Minibinder design against a DUF771 domain-containing protein

The target is a DUF771 domain-containing protein from Schleiferilactobacillus harbinensis, possibly a single domain of it. Its site is mostly helical, with aromatic and aliphatic side chains alongside several positively charged ones.

Target sequence: MPELVKRYHQNPTWFADNVFQVPRFMKVLRGQCVMYPREGVKGYTCEPEAFGEFMKKWFPEIAQNAIKGGKF

Starting binder, 90 residues: SAKRSVRELIDELSEPVKAIIKAMKKKVDDVTITADIKPSDDGDPDKFNVTFNVTLNADGKVVKTETLTDKVTEDTVPGAMFNLLKKVFQ

Folding the sequences together gives this model.
């Protein structure tokens, strides 16, 4: 999470709310480029290259939804 | 070069940023983003001081200009783009 905060200037809660816990994105991320919290693992673990490509591809939708929700 | 990589990523991400602003700001029909990329003051060849200018147009007139200066590496260009959006939508 510290690397994502640095790269994208967004806190961990922002990522949970606007990316990781959004159902349509979970279908693409869970078990592929993001390890979701599970027994013994509290946080999200991202594969940097694949997650970077996801963020670049989906950036317009992610940003618009965050703005609409007042979650900037 | 690091500067070329930063310029290319800024240019690439500026297109969706402009599209977001046009889609969500009422009456805005054109958006320009310029970036002036200068070496950092600390001698790090991978860091840059980037001054962004965002100009919002409506009906052929400039209705808003935002300026933001940020310290940027290739890795933090996406964060700089979120900072631009925060500036425009605050």
């Amino acid at each position: 999470m510290p690397e994502l905060v640095k790269r994208y200037h967004q806190n961990p809660t922002w990522f949970a709310d606007n990316v990781f816990q959004v159902p349509r994105f979970m279908k693409v991320l869970r078990g592929q480029c993001v390890m979701y919290p599970r027994e013994g693992v509290k946080g999200y673990t991202c594969e940097p290259e694949a997650f970077g490509e996801f963020m670049k591809k989906w950036f317009p939708e992610i940003a618009q939804n965050a703005i609409k929700g007042g979650k900037f | 070069s690091a500067k070329r990589s930063v310029r290319e990523l800024i240019d690439e991400l500026s297109e969706p940023v402009k599209a977001i602003i046009k889609a969500m700001k009422k009456k805005v029909d054109d958006v320009t983003i310029t970036a002036d990329i200068k070496p950092s003051d600390d001698g790090d060849p991978d860091k840059f001081n980037v001054t962004f200018n965002v100009t919002l147009n409506a009906d052929g007139k400039v209705v808003k200009t935002e300026t933001l200066t940020d310290k940027v590496t290739e890795d933090t260009v996406p964060g700089a783009m979120f900072n631009l959006l925060k500036k425009v939508f605050q």

All structures and binding outcomes here are computed predictions, with no experiment behind them.

At the start, binder helix 1 rests P16, V17 and I20 on target F59, while binder E12 pairs with target K56. Helix 2 contributes the nonpolar F82, L85 and F89, and D75 in the preceding loop pairs with target R7. Each mutant is made from and compared with the template, meaning the best design so far.

1. Scoring of I20L+A80K places its predicted binding far below the template's. Binder I20 lies against target F59, P60 and Q64, while A80 in helix 2 only grazes target H9. The mutant has no reliable bound model, so either leucine's different branching or lysine's bulk and charge could be responsible.

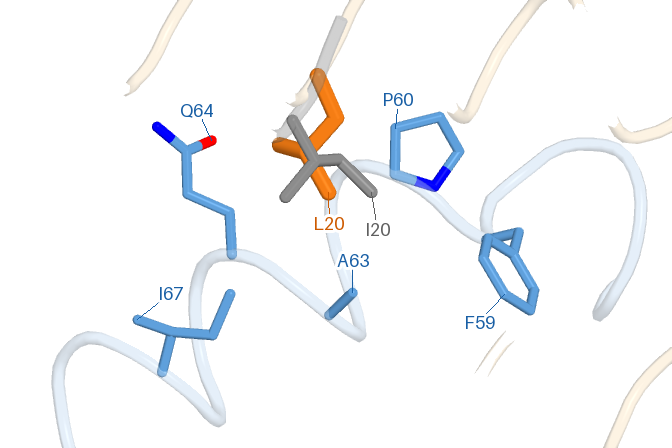
I20L, with the old side chain gray, the new one orange, and target F59, P60 and Q64 blue. Only one of the repeated predictions is pictured each time, with dashes for its possible hydrogen bonds; the discussion ignores those that don't recur across predictions.

2. With L13V+P16E, affinity will probably stay about the same, and the template is kept. In helix 1, position 13 gives up a faint contact with target K56, and position 16 now only brushes target F59. Binder V17 also leaves that ring, but binder M81 reaches it, so gains may offset losses.

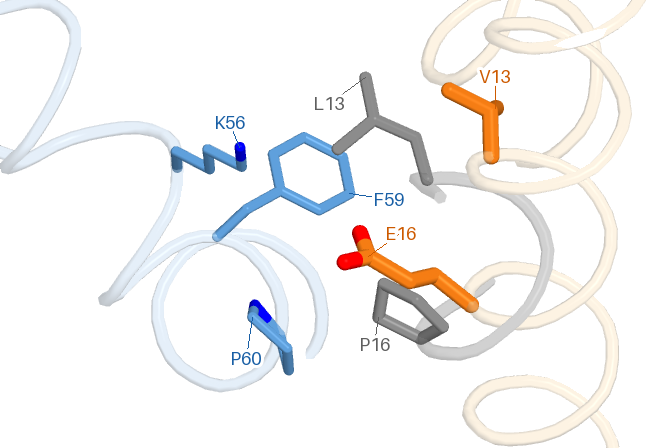
L13V and P16E with target K56, F59 and P60.

3. E12R+K86E in the binder is expected to lower affinity sharply. Binder E12 loses its salt bridge to target K56, and binder K86 loses both a hydrogen bond to the backbone of target H9 and contact with target F72. The binder docks differently, plausibly because neither reversed charge suits the old partner.

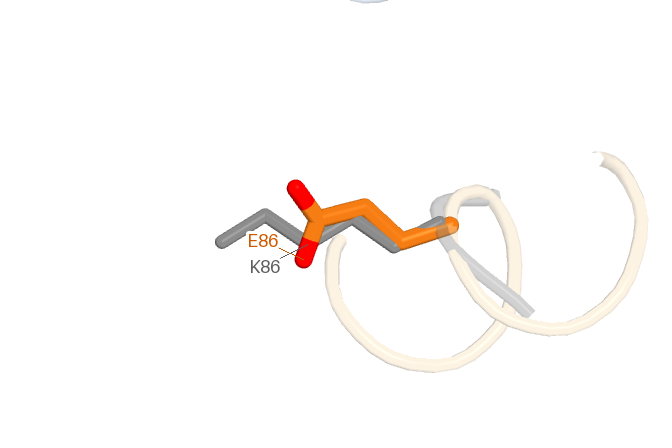
K86E, with the old binder laid onto the new pose and no target residue near enough to draw.

4. When it comes to K86V, predicted binding gets much worse, and no dependable complex emerges. Valine cannot replace lysine's side-chain hydrogen bond to the backbone of target H9 and may be too short to reach target F72. This helix 2 position seems to need a long donor.

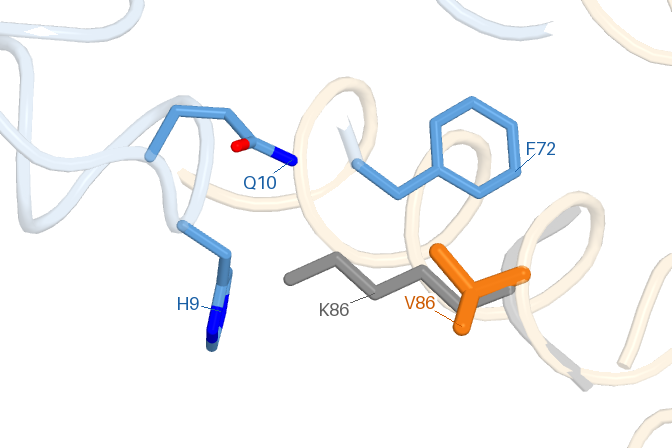
K86V with target H9, Q10 and F72.

5. For E12R+F82M, the prediction is that binding worsens. The salt bridge from position 12 disappears, although binder E74 takes up target K56. Binder M82 keeps target W14, F59 and F72, trading Y8 for I62 and A63. Neither swap is isolated, but the milder loss suggests that K86E contributes substantially in mutant 3.

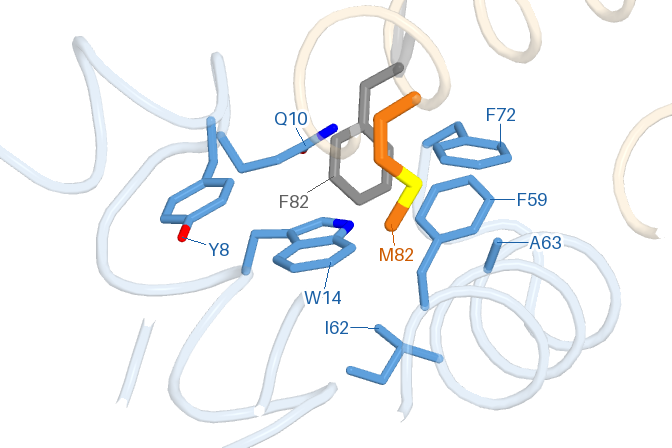
F82M with target Y8, W14, F59, I62, A63 and F72.

6. Scoring of E12Q+F89L puts it below the template in predicted affinity. Neutral glutamine loses target K56, which again turns to binder E74. The smaller L89 in helix 2 still meets target I67, but binder M24 parts from target Q64 and K68. Lost charge and reduced bulk may both matter.

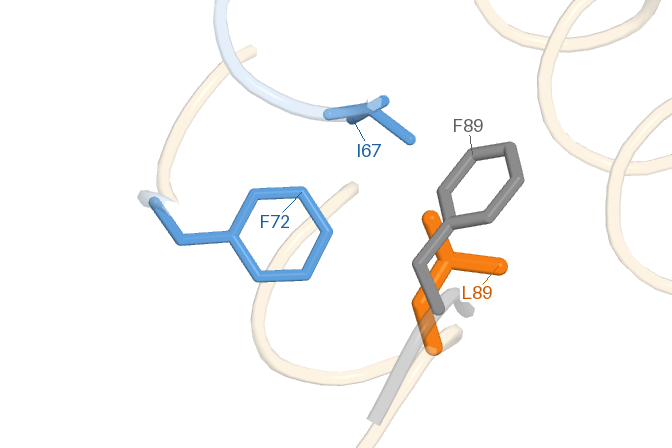
F89L with target I67 and F72.

7. In the event of V17F+I20L, affinity will probably decrease. Binder F17 touches target F59 as valine does, while binder L20 keeps target P60 and Q64 but loses F59. The added ring finds no new partner, and this face of helix 1 may fit better with beta-branched side chains.

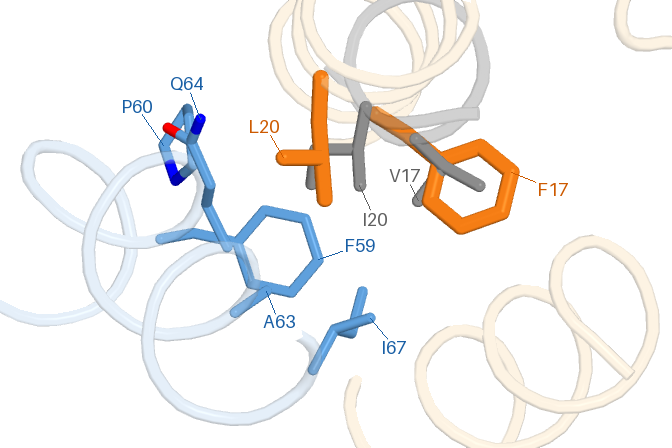
V17F and I20L with target F59, P60 and Q64.

8. E12Q+I20F is expected to weaken binding greatly, and the binder cannot be placed with confidence. Glutamine removes the charge facing target K56, and phenylalanine may crowd target F59, P60 and Q64. Since mutant 6 still docks with E12Q, the ring is the likelier cause.

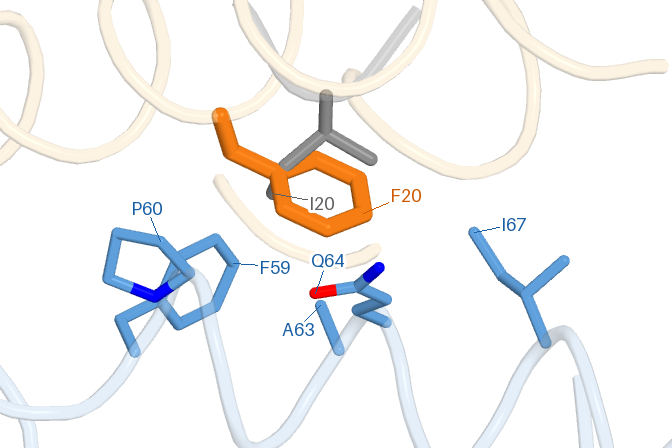
I20F with target F59, P60, A63 and Q64.

9. As for L13I+L85Y, modelled binding gets far worse, with no trustworthy bound arrangement. Binder L13 only skims target K56, whereas binder L85 sits against target F59 and F72. A large, polar-tipped tyrosine may not fit there, though L13I could contribute.

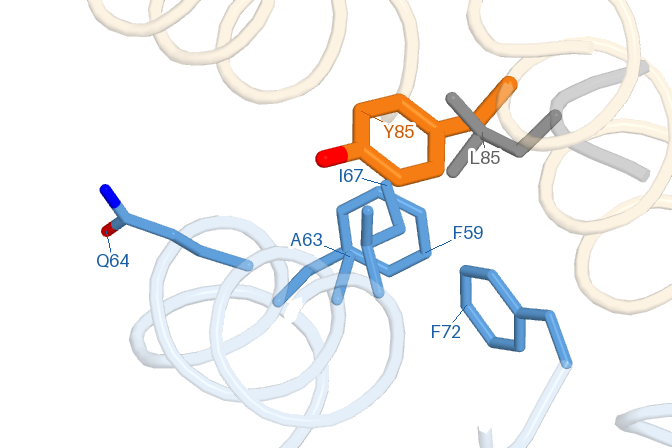
L85Y with target F59, A63, I67 and F72.

10. For I20V, the computed result is that binding improves. This helix 1 position keeps target P60 and Q64 and exchanges F59 for A63. Valine retains isoleucine's beta branch with one carbon fewer, which may let the helices fit together more comfortably. The mutant becomes the template.

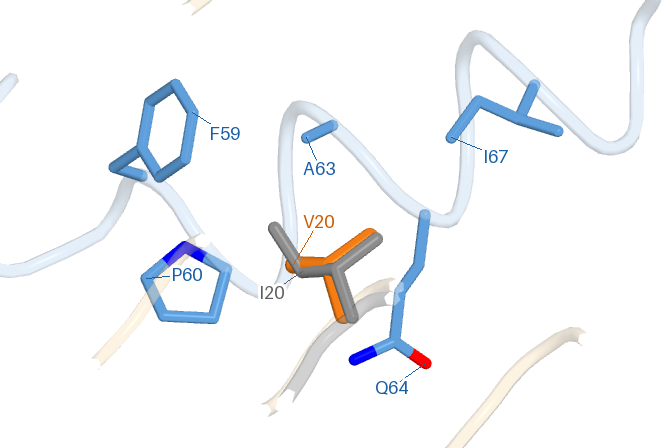
I20V with target F59, P60, A63 and Q64.

11. Scoring of V17A+V20S leaves it far below the template in predicted binding, without a reliable docked structure. Alanine offers target F59 less surface, and serine puts a hydroxyl where valine meets target P60, A63 and Q64. Together they probably strip too much nonpolar surface from helix 1.

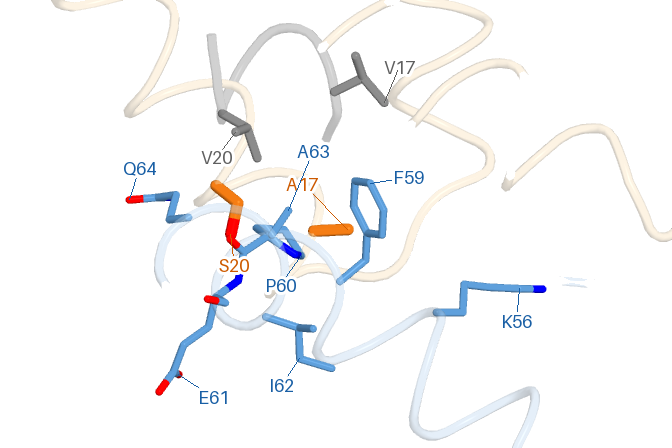
V17A and V20S, laid onto the earlier design's pose, with target F59, P60, A63 and Q64.

12. With D75E+F82G, affinity will probably fall steeply. The binder shifts, and its loop loses the salt bridge to target R7 despite keeping its charge. Binder F82 contacts target Y8, W14, F59 and F72, whereas glycine scarcely reaches F59 and P60. Emptying that aromatic cluster is the likelier explanation, and glycine may also loosen helix 2.

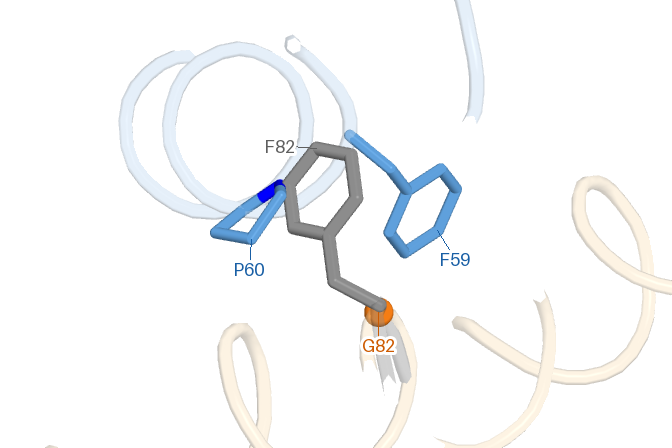
F82G, with the old binder laid onto the new pose, beside target F59 and P60.

13. F89T in the binder is expected to lower affinity. Both side chains touch target I67, so the contacts alone do not explain the loss. A broad ring presumably covers isoleucine better than small, polar threonine does.

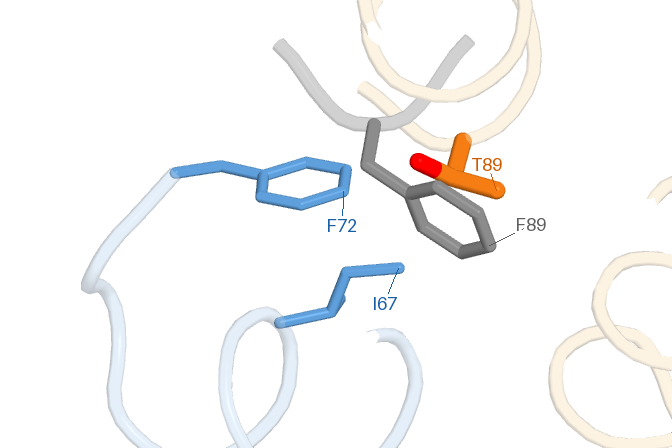
F89T with target I67 and F72.

14. When it comes to D75Y+P78M, predicted binding gets better. In the binder loop, Y75 lies against target R7 in place of the salt bridge. In helix 2, proline touches target R7 and Y8, while methionine keeps Y8 and extends to M55, K56 and F59. Broader packing may outweigh the lost charge pair, though neither swap can be credited alone. Both enter the template.

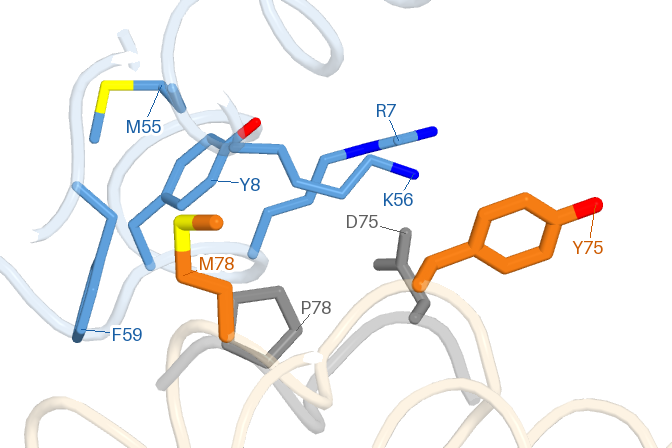
D75Y and P78M with target R7, Y8, M55, K56 and F59.

15. For L9E+N83D, modelled binding improves. Binder L9 in helix 1 has no lasting target contact, but glutamate there forms a salt bridge with target K56. Binder D83 keeps asparagine's contact with target H9 and adds a hydrogen bond, and the backbone of binder G79 also bonds to that histidine. Either acid or both may supply the gain, and both are carried forward.

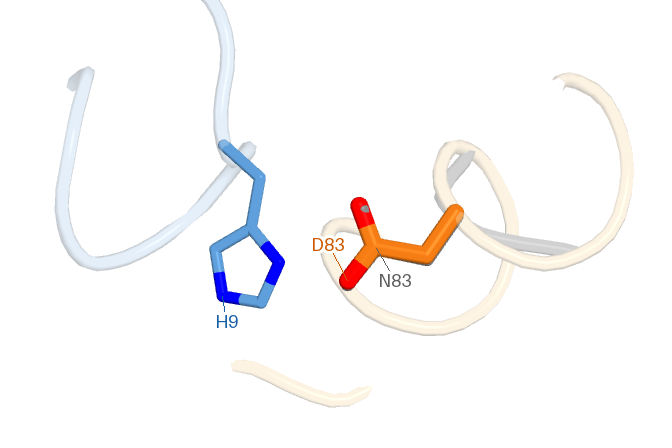
N83D with target H9.

16. Scoring of L85F places its predicted affinity far below the template's. The ring keeps target F59 and F72 and adds A63 and I67. However, binder P16 loses target F59, binder V20 loses target A63, and binder K86 loses its bond to target H9. The extra bulk seems to wedge the surfaces apart, consistent with the tyrosine in mutant 9.

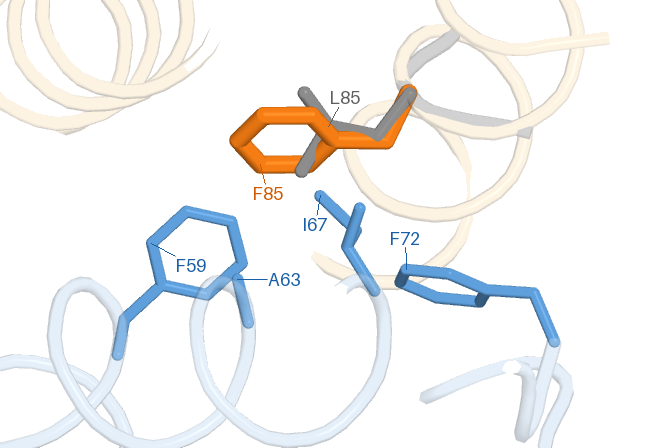
L85F with target F59, A63, I67 and F72.

17. In the event of L85F+F89L, affinity will probably drop a long way. Binder F85 meets target A63, I67 and F72 but leaves F59, while binder L89 stays on target I67. Binder P16 again loses its contact and K86 its hydrogen bond, so a smaller neighbour apparently makes no room for the ring.

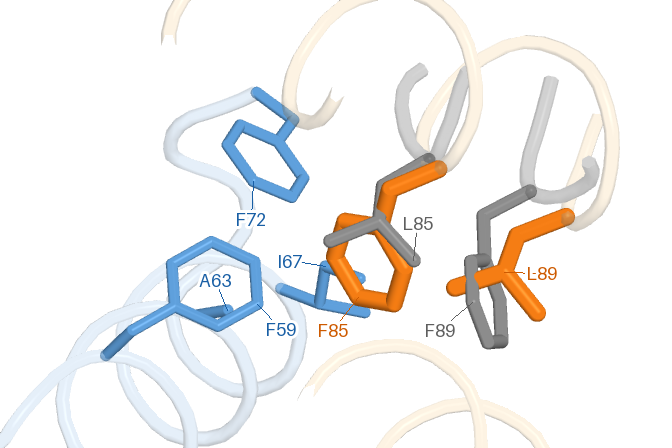
L85F and F89L with target F59, A63, I67 and F72.

The best design is mutant 15, which carries L9E+I20V+D75Y+P78M+N83D. It is predicted to bind far better than the start, and its interface is modelled with confidence.

Final sequence: SAKRSVREEIDELSEPVKAVIKAMKKKVDDVTITADIKPSDDGDPDKFNVTFNVTLNADGKVVKTETLTDKVTEYTVMGAMFDLLKKVFQ

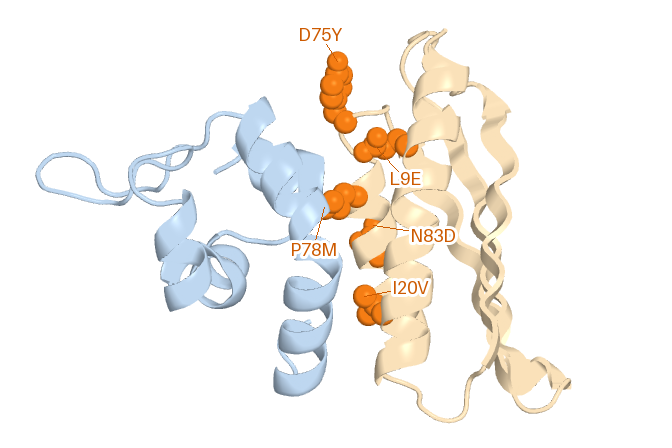
The final complex, with the target pale blue, the binder pale orange and side chains that differ from the start as orange spheres.

The predictions favor a closely fitted nonpolar core around target F59. On the binder, that means compact P16, V17 and V20, an aromatic F82 among the target's rings, leucine at 85, and M24 and F89 against target I67. Methionine at 78 and tyrosine at 75, favored as a pair, broaden the packing from target R7 across to M55.

Around this core, they favor binder acids at 9 and 12 facing target K56, and binder D83 and K86 hydrogen bonding to target H9, although only position 86 among these is probed alone. They disfavor a ring at 85, valine at 86 and threonine at 89. Paired swaps also argue against removing the acid at 12 or the ring at 82, and against leucine, phenylalanine or serine at 20. A larger side chain that touches more of the target can still lower predicted affinity if it displaces the contacts around it.